# Binding a DJ-1/PfpI domain protein with a minibinder

How can a small protein cover a greasy surface while also satisfying the polar backbone of an exposed strand? This is the problem posed by a site on a DJ-1/PfpI domain-containing protein from Aphanomyces. The starting binder, 66 residues long, lays a strand and a helix across it. Every structure and binding outcome described here comes from computational prediction rather than measurement.

Target sequence, possibly one domain of the protein: MATAPSALIPVANGSEEIETVCIQDVLVRGGVNVTLAAVGGDEKNVVKMSRGLHIKADVSIDECVDKSFDLIVLPGGLPGANHLRDSNPLIDMLRRQKESGKWYGAMCAALLLSFIITSC

Starting binder: MRRLELTYRVGGRTETWVFEANKKTAKSDRLRRILRRLLLTRAAVRAALSRDDDPVEITLREVDDN

Co-folded model of the target and the binder:
Amino acid sequence: MATAPSALIPVANGSEEIETVCIQDVLVRGGVNVTLAAVGGDEKNVVKMSRGLHIKADVSIDECVDKSFDLIVLPGGLPGANHLRDSNPLIDMLRRQKESGKWYGAMCAALLLSFIITSC
Amino acid sequence: MRRLELTYRVGGRTETWVFEANKKTAKSDRLRRILRRLLLTRAAVRAALSRDDDPVEITLREVDDN
């Protein structure tokens, strides 16, 4: 019996609230096991979003580096996108995700590896 | 290749949102259908936040190469 798909949503200080919540909510409604991972949050994995919302992630990105996901989805928002781009663990995971052929993407194309720094 | 690309145009500005996978690895359509729904949901929210007078153009392009 096939297990539910797994997804990683990395989120950083300055990530966009609506995009992050839409990704989480839609994936969960679809039966996807979602991990929300802080990139550069505080020691409780809390990030302050681009318009002031505080969100507590499930884990830090460092706890995800040895895990495999069926999907990695990046939210947009500034400076959140810059923090995601600058995360070596996340970039290594995205590189491996692309190499494995599993799903990856962003709510803005500028958030993919070589495209992360390009504004939308 | 499997790729979903949504282009959102308003007031002369363009945003593009992309998901991609390898068809041989990502054979199931389940995630593709969920991601299609995600793109359309985000586009609808974006459009709802647009000014009333701004024309909105949404294009979803799906590529499913062997």

The binder's second strand pairs with target Y104 and A106, and the following loop meets target S100 and G101. The binder's helix covers target L71 and W103 and runs along the target helix bearing E19 and V26.

Each mutant is built from, and compared with, the reference: the best design so far, initially the starting binder. All replacements are in the binder, and target residues are identified as such.

## The loop and the helix face

Problem: Predict the consequence of T25A with R37L for target engagement.

Solution: Probably much weaker engagement, so the reference stays. In the loop, T25 hydrogen-bonds to the backbone of target S100; alanine has no hydroxyl and only rests against target G101 and K102. In the helix, L37 contacts target V26, which arginine merely grazes, while L38 loses target C22. The missing hydrogen bond may matter in this version of the loop, but neither replacement is tested alone.

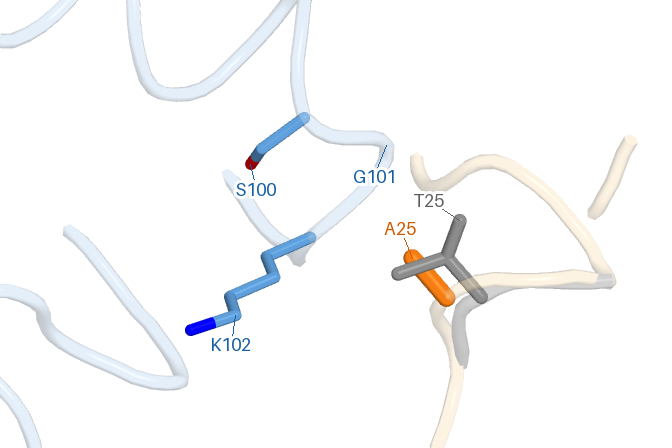
T25A beside target S100, G101 and K102, with the old side chain gray, the new one orange and target residues blue. Dashes in these pictures mark polar contacts in a single prediction; the text goes by what most predictions agree on, which may be fewer bonds.

Problem: Is the R30Q, I34F, L38V mutant going to bind the target worse?

Solution: Yes, it is predicted to bind worse, and it is dropped. Q30 keeps target P5 but lacks arginine's hydrogen bond to the backbone of target G30. The bulkier F34 trades target L27 for V32. The shorter V38 reaches target L27 but gives up target C22 and M107. Together, these changes may spoil the fit between the helices.

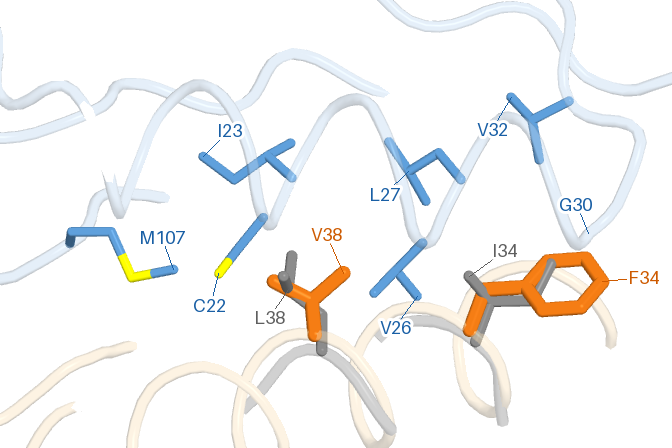
L38V and I34F among target C22, I23, V26, L27, G30, V32 and M107.

Problem: Does the R2K, L35M mutant hold on to the target more tightly?

Solution: Seemingly not; its predicted grip loosens greatly, and the reference stands. In the reference, R2 on the first strand lies against target W103, and L35 on the helix covers target L71 and W103. The mutant cannot be placed reliably on the target, so no new contacts explain why such conservative replacements cost so much.

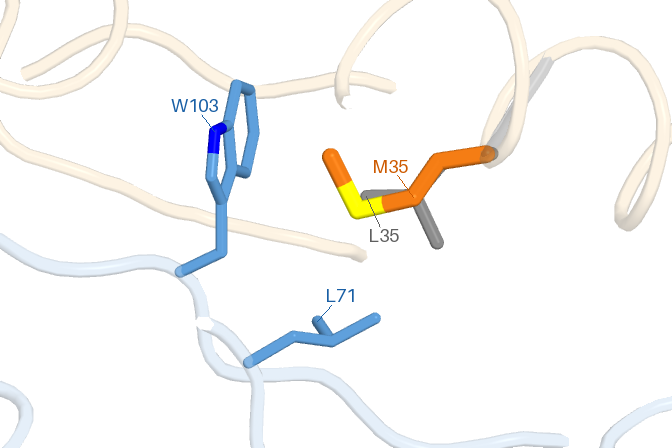
L35M beside target L71 and W103.

Problem: Do L31Y, L35F and R42A make the binder–target association less stable?

Solution: Yes, the modelled association becomes far less stable, and none is kept. L31 nestles among target P5, D70, L71 and W103, whereas tyrosine retains only the tryptophan. F35 keeps leucine's partners. Further along the helix, A42 loses arginine's salt bridge to target E19 and its contact with target M107. The whole binder shifts, bringing its E15 near the like charge of target E19. Crowding by the aromatic rings is one plausible cause.

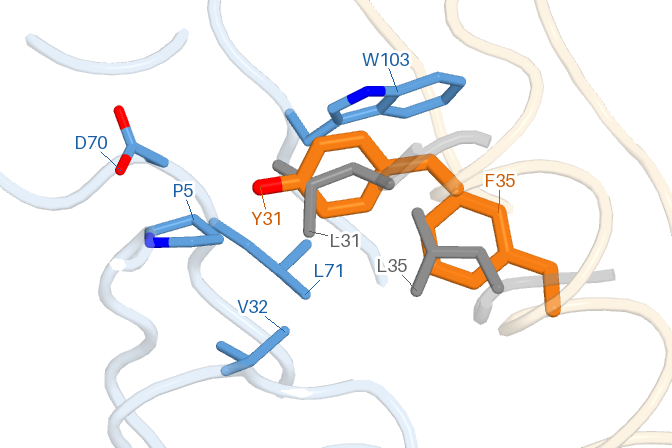
L31Y and L35F with target P5, V32, D70, L71 and W103.

## The turn after the strand, with helix positions

Problem: Is the N22Q, K23N mutant a stronger binder?

Solution: Yes, it is predicted to be stronger, and it becomes the reference. Q22 preserves the backbone hydrogen bond with target G101. Where K23 has no steady partner, N23 hydrogen-bonds to the backbone of target S100 and pairs its own backbone with target G101. A better anchored loop probably explains the gain, though either replacement could be what settles it.

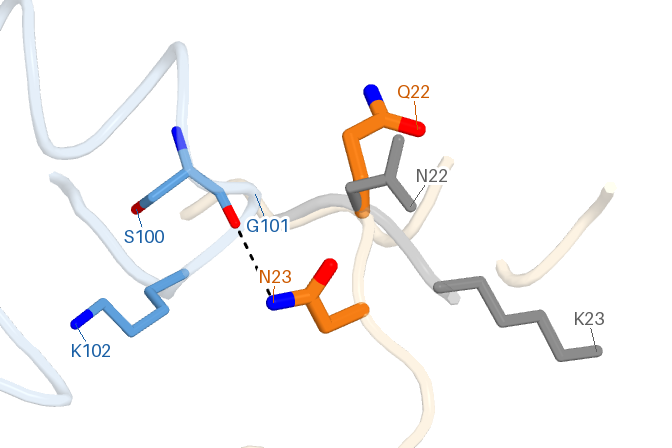
K23N and N22Q beside target S100, G101 and K102.

Problem: What is the verdict on N23K, I34V and L35P?

Solution: Strongly detrimental in the prediction, so all are discarded. The reference uses N23 at the target loop, I34 against target L27 and G30, and L35 against target L71 and W103. No trustworthy arrangement emerges for the mutant. Proline is the main suspect, since it lacks the backbone NH that a helix needs at this point.

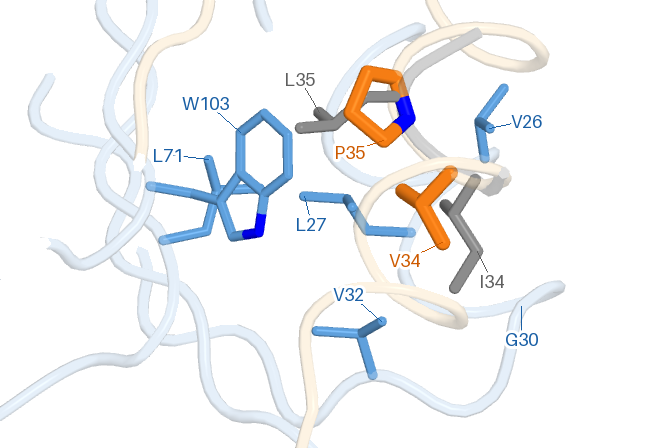
I34V and L35P with target V26, L27, G30, V32, L71 and W103.

Problem: Predict the consequence of N23K, R32F and L38A for target engagement.

Solution: Probably no change in engagement, and the reference stays. This time K23 makes the same loop contacts as asparagine, so they do not require that side chain. F32 lies on target W103 as arginine does. A38 keeps only target V26, losing target C22, I23 and M107. New contacts elsewhere, including a backbone hydrogen bond from T16 to target C108, may compensate.

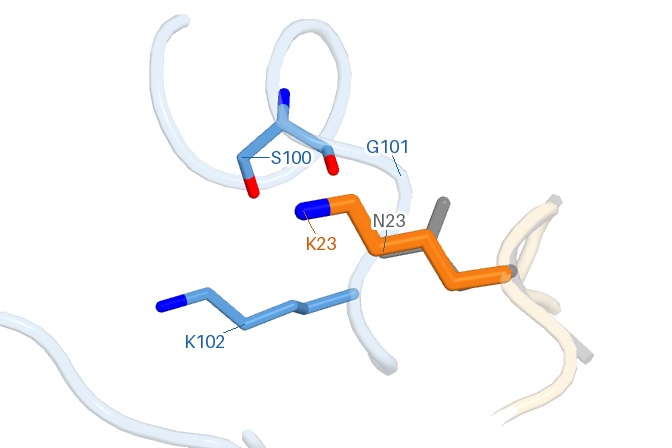
N23K beside target S100, G101 and K102.

## Strand and helix around target M107

Problem: Is the W17M, L35I, R42T mutant going to bind the target worse?

Solution: No, it is expected to bind better, and all three replacements enter the reference. On the strand, M17 still touches target M107, though without tryptophan's hydrogen bond to its backbone. I35 retains target L71 and W103. T42 keeps target M107 but gives up the salt bridge to target E19. Meanwhile V18 gains target A109 and F19 gains target L71. Smaller side chains around target M107 may let the strand seat more closely, but the credit belongs to the set.

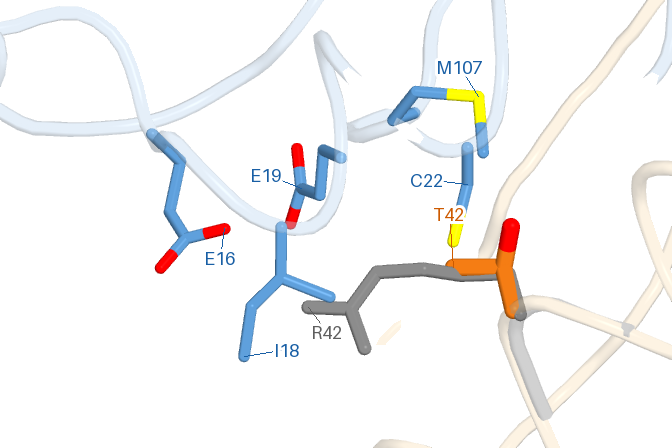
R42T with target E16, I18, E19, C22 and M107.

Problem: Does the F19E, I34M, R46N mutant hold on to the target more tightly?

Solution: Seemingly not; its computed grip is far looser, and it is set aside. In the reference, F19 reaches from the strand into target L71, V73, W103, G105 and M107. I34 meets the target helix, while R46 forms a salt bridge with target E19 and a hydrogen bond to the backbone of target M107. The mutant has no dependable placement to inspect. Putting a carboxylate in phenylalanine's nonpolar pocket is probably costly, and losing arginine may add to the penalty.

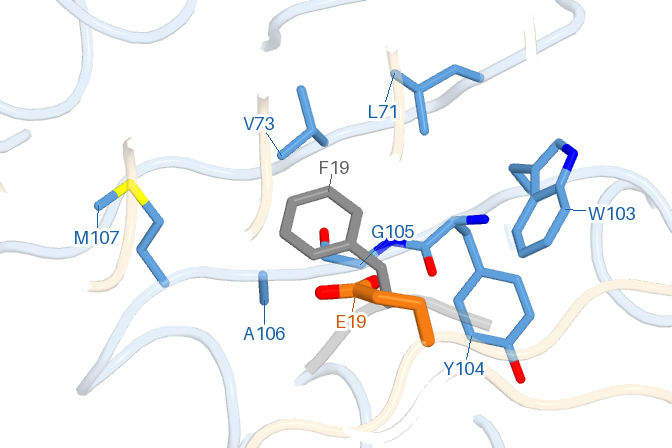
F19E among target L71, V73, W103, G105 and M107.

## Along the helix and the strand's outer face

Problem: Do R30L and L49N make the binder–target association less stable?

Solution: No, predicted stability is about the same, and neither is carried forward. L30 keeps target P5 without the hydrogen bond to target G30, and position 49 only brushes target I18 with either side chain. R46 gains a salt bridge to target E16. The lost hydrogen bond appears dispensable, or at least easily offset.

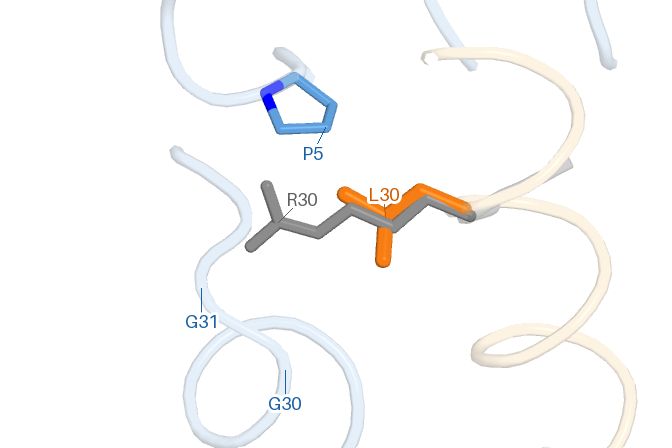
R30L beside target P5, G30 and G31.

Problem: Is the E20V, R32F mutant a stronger binder?

Solution: No, it is modelled to bind about as well, leaving the reference in place. V20 loses glutamate's side-chain hydrogen bond to target Y104 but retains backbone pairing and packing there. F32 stays on target W103, and K27 picks up a hydrogen bond to target T3. Valine suits strands, which may help it preserve the pairing.

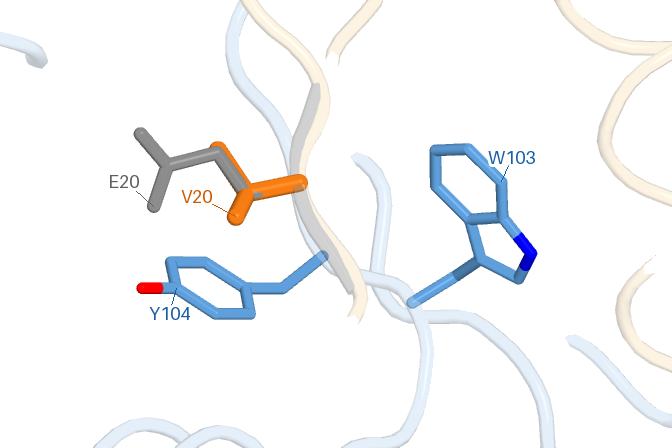
E20V beside target W103 and Y104.

Problem: What is the verdict on L31T, V45F and R46W?

Solution: Detrimental to predicted binding, so the reference holds. The small, polar T31 keeps target L71 and W103 but no longer reaches target P5 and D70. F45 touches target C22 as well as I18. W46 lies across target E16, I18 and E19, without arginine's salt bridge or hydrogen bond. The added aromatic contact apparently fails to repay the losses, whose separate costs are unknown.

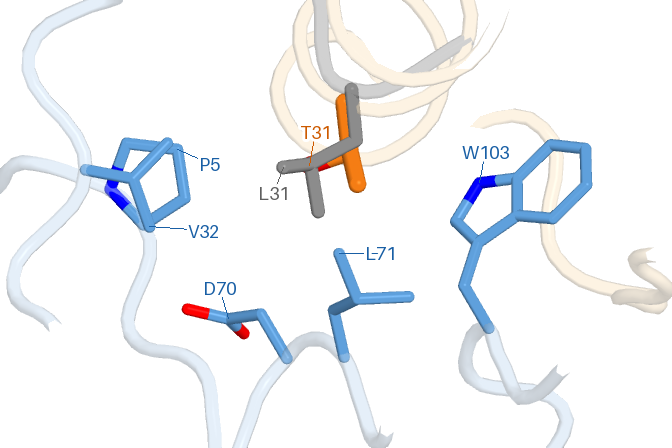
L31T among target P5, V32, D70, L71 and W103.

Problem: Predict the consequence of E20V with I35L for target engagement.

Solution: Probably little change in engagement, and neither is adopted. V20 again pairs with target Y104 without the side-chain hydrogen bond. L35 covers target L71 and W103 just as isoleucine does, although T16 and V18 lose touch with target A109. Either isomer seems acceptable, which suggests that L35I alone does not account for the earlier gain.

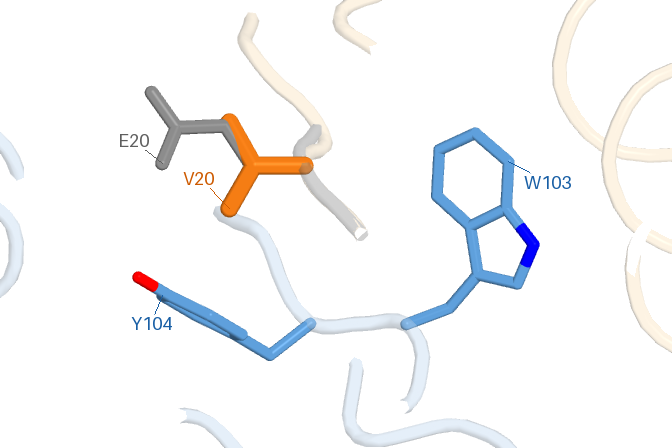
E20V next to target W103 and Y104.

Problem: Is the E20V, R30Q, I34V mutant going to bind the target worse?

Solution: No, it is predicted to bind about equally, and the reference is unchanged. V20 behaves as before, and here Q30 preserves both the contact with target P5 and the hydrogen bond to target G30. V34 keeps target L27 and G30 and adds target V26. Valine shares isoleucine's branched, nonpolar shape, which probably makes it an easy substitute.

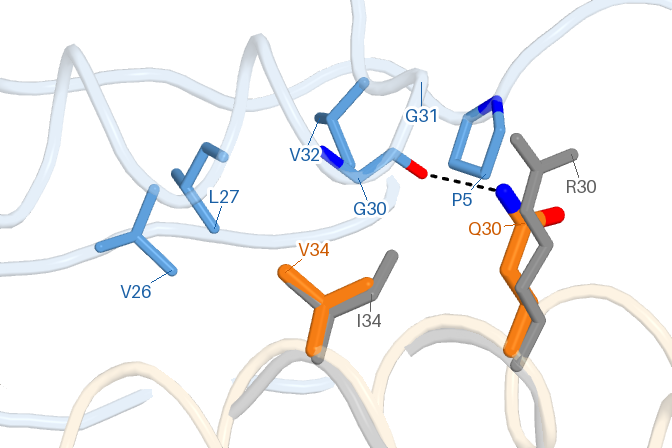
I34V and R30Q with target P5, V26, L27, G30, G31 and V32.

Problem: Does the R32F, I34V mutant hold on to the target more tightly?

Solution: Seemingly not; its modelled grip stays similar, so it is not retained. F32 still meets target W103, and V34 still meets target L27 and G30. Both arginine and phenylalanine offer a flat group that can lie against tryptophan. The tolerance of V34 also strengthens the case against proline in the N23K, I34V, L35P mutant.

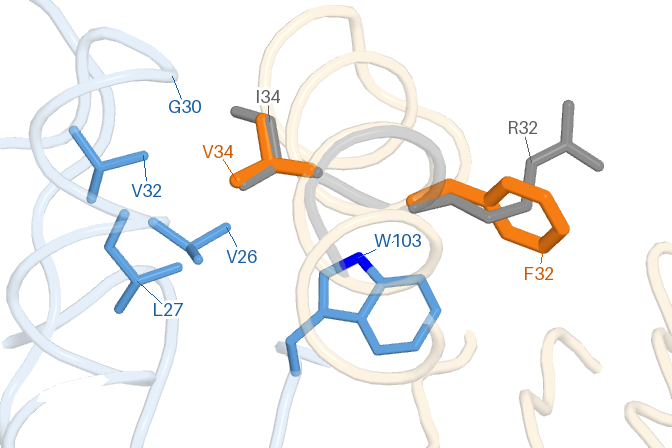
I34V and R32F with target V26, L27, G30, V32 and W103.

## Around target S100 to Y104

Problem: Do E20M, S28Y and R30H make the binder–target association less stable?

Solution: Yes, the computed association becomes less stable, and the mutant is dropped. M20 keeps backbone pairing with target Y104 but loses the side-chain hydrogen bond, while H30 retains arginine's contacts. Early in the helix, Y28 keeps a backbone hydrogen bond to target W103 but swaps serine's side-chain bond for packing. R2 also loses target W103, and N23 loses hydrogen bonds to the target loop. Since valine's similar loss at position 20 is tolerated, tyrosine's bulk is the likeliest cause, though it is not isolated.

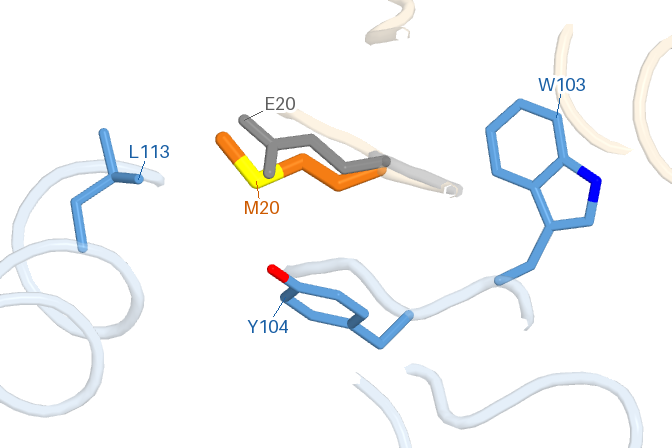
E20M with target W103, Y104 and L113.

Problem: Is the E20V, T25D mutant a stronger binder?

Solution: No, it is expected to bind about as well, and the reference remains. V20 maintains the pairing with target Y104. In this reference T25 no longer has a lasting target contact, and aspartate makes none either, which may explain why a charge is accepted. N23 loses a hydrogen bond to target G101 at no evident cost.

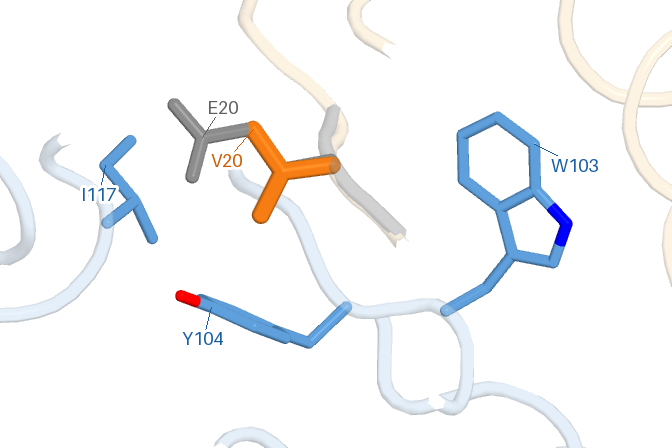
E20V with target W103, Y104 and I117.

Problem: What is the verdict on N23D with R32F?

Solution: Neutral in the prediction, and neither is kept. Aspartate cannot donate asparagine's side-chain hydrogen bonds to the backbone of target S100 and G101, yet its own backbone still pairs with target G101. F32 remains on target W103. The loop's backbone position seems to matter more than the side chain at 23.

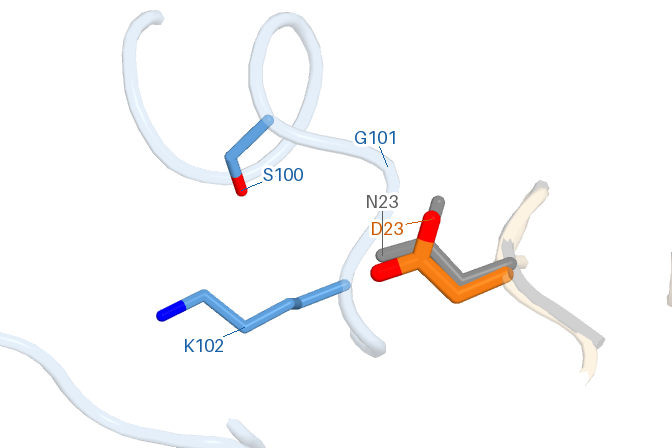
N23D beside target S100, G101 and K102.

Problem: Predict the consequence of E20V, R30Q and L39M for target engagement.

Solution: Probably no change in engagement, so the reference stays. V20 and Q30 give up side-chain hydrogen bonds to target Y104 and G30, respectively, while staying against target Y104 and P5. Helix position 39 has no consistent target partner as leucine or methionine. These replacements appear to leave the main interface intact.

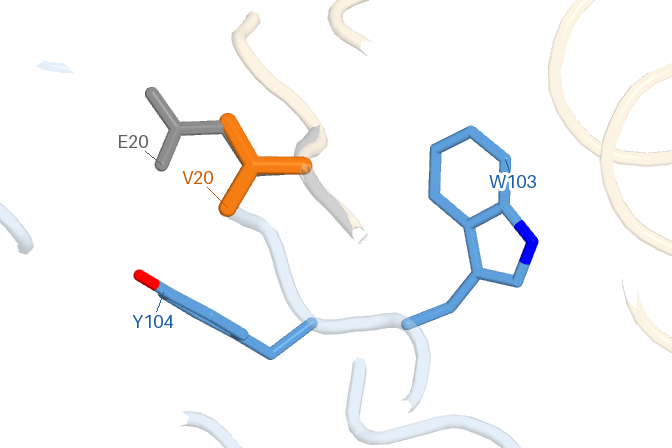
E20V alongside target W103 and Y104.

## The whole interface

The best design carries W17M, N22Q, K23N, L35I and R42T. It is predicted to bind far better than the starting binder, and its interface is modelled with confidence.

Final binder: MRRLELTYRVGGRTETMVFEAQNKTAKSDRLRRIIRRLLLTTAAVRAALSRDDDPVEITLREVDDN

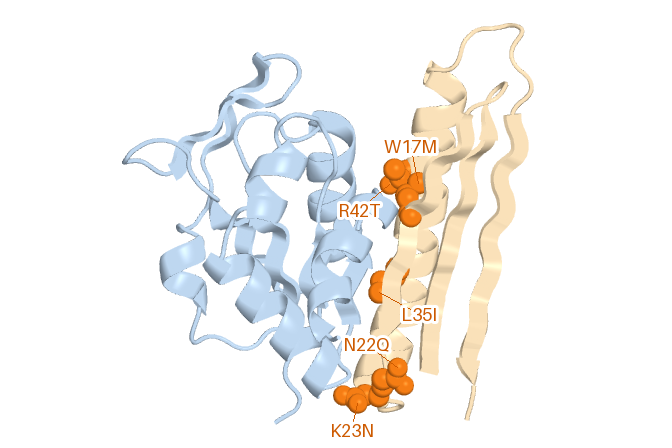
The final complex, with the target pale blue, the binder pale orange and side chains that differ from the start as orange spheres.

The predictions favor a binder whose strand and loop form backbone hydrogen bonds along target A109, A106, Y104 and G101. With that pairing intact, the side chains have some freedom: position 20 accepts glutamate or valine, and position 23 accepts asparagine, lysine or aspartate.

They also favor a closely fitted nonpolar core over target L71 and W103, with phenylalanine at binder position 19, leucine at 31, and isoleucine or leucine at 35. Isoleucine or valine suits position 34, and a small serine suits 28. Near target M107, the favored combination is M17 and T42, with R46 supplying a positive charge to target E19. Binder positions 30 and 32 tolerate both charged and nonpolar side chains.

The features to avoid are inferred from mutants with several replacements: charge at binder position 19, large rings at 28, 31, 34 or 35, proline or methionine at 35, threonine at 31, loss of R46, and T25A combined with R37L. Above all, the predictions favor keeping the backbone paired and the core filled without crowding.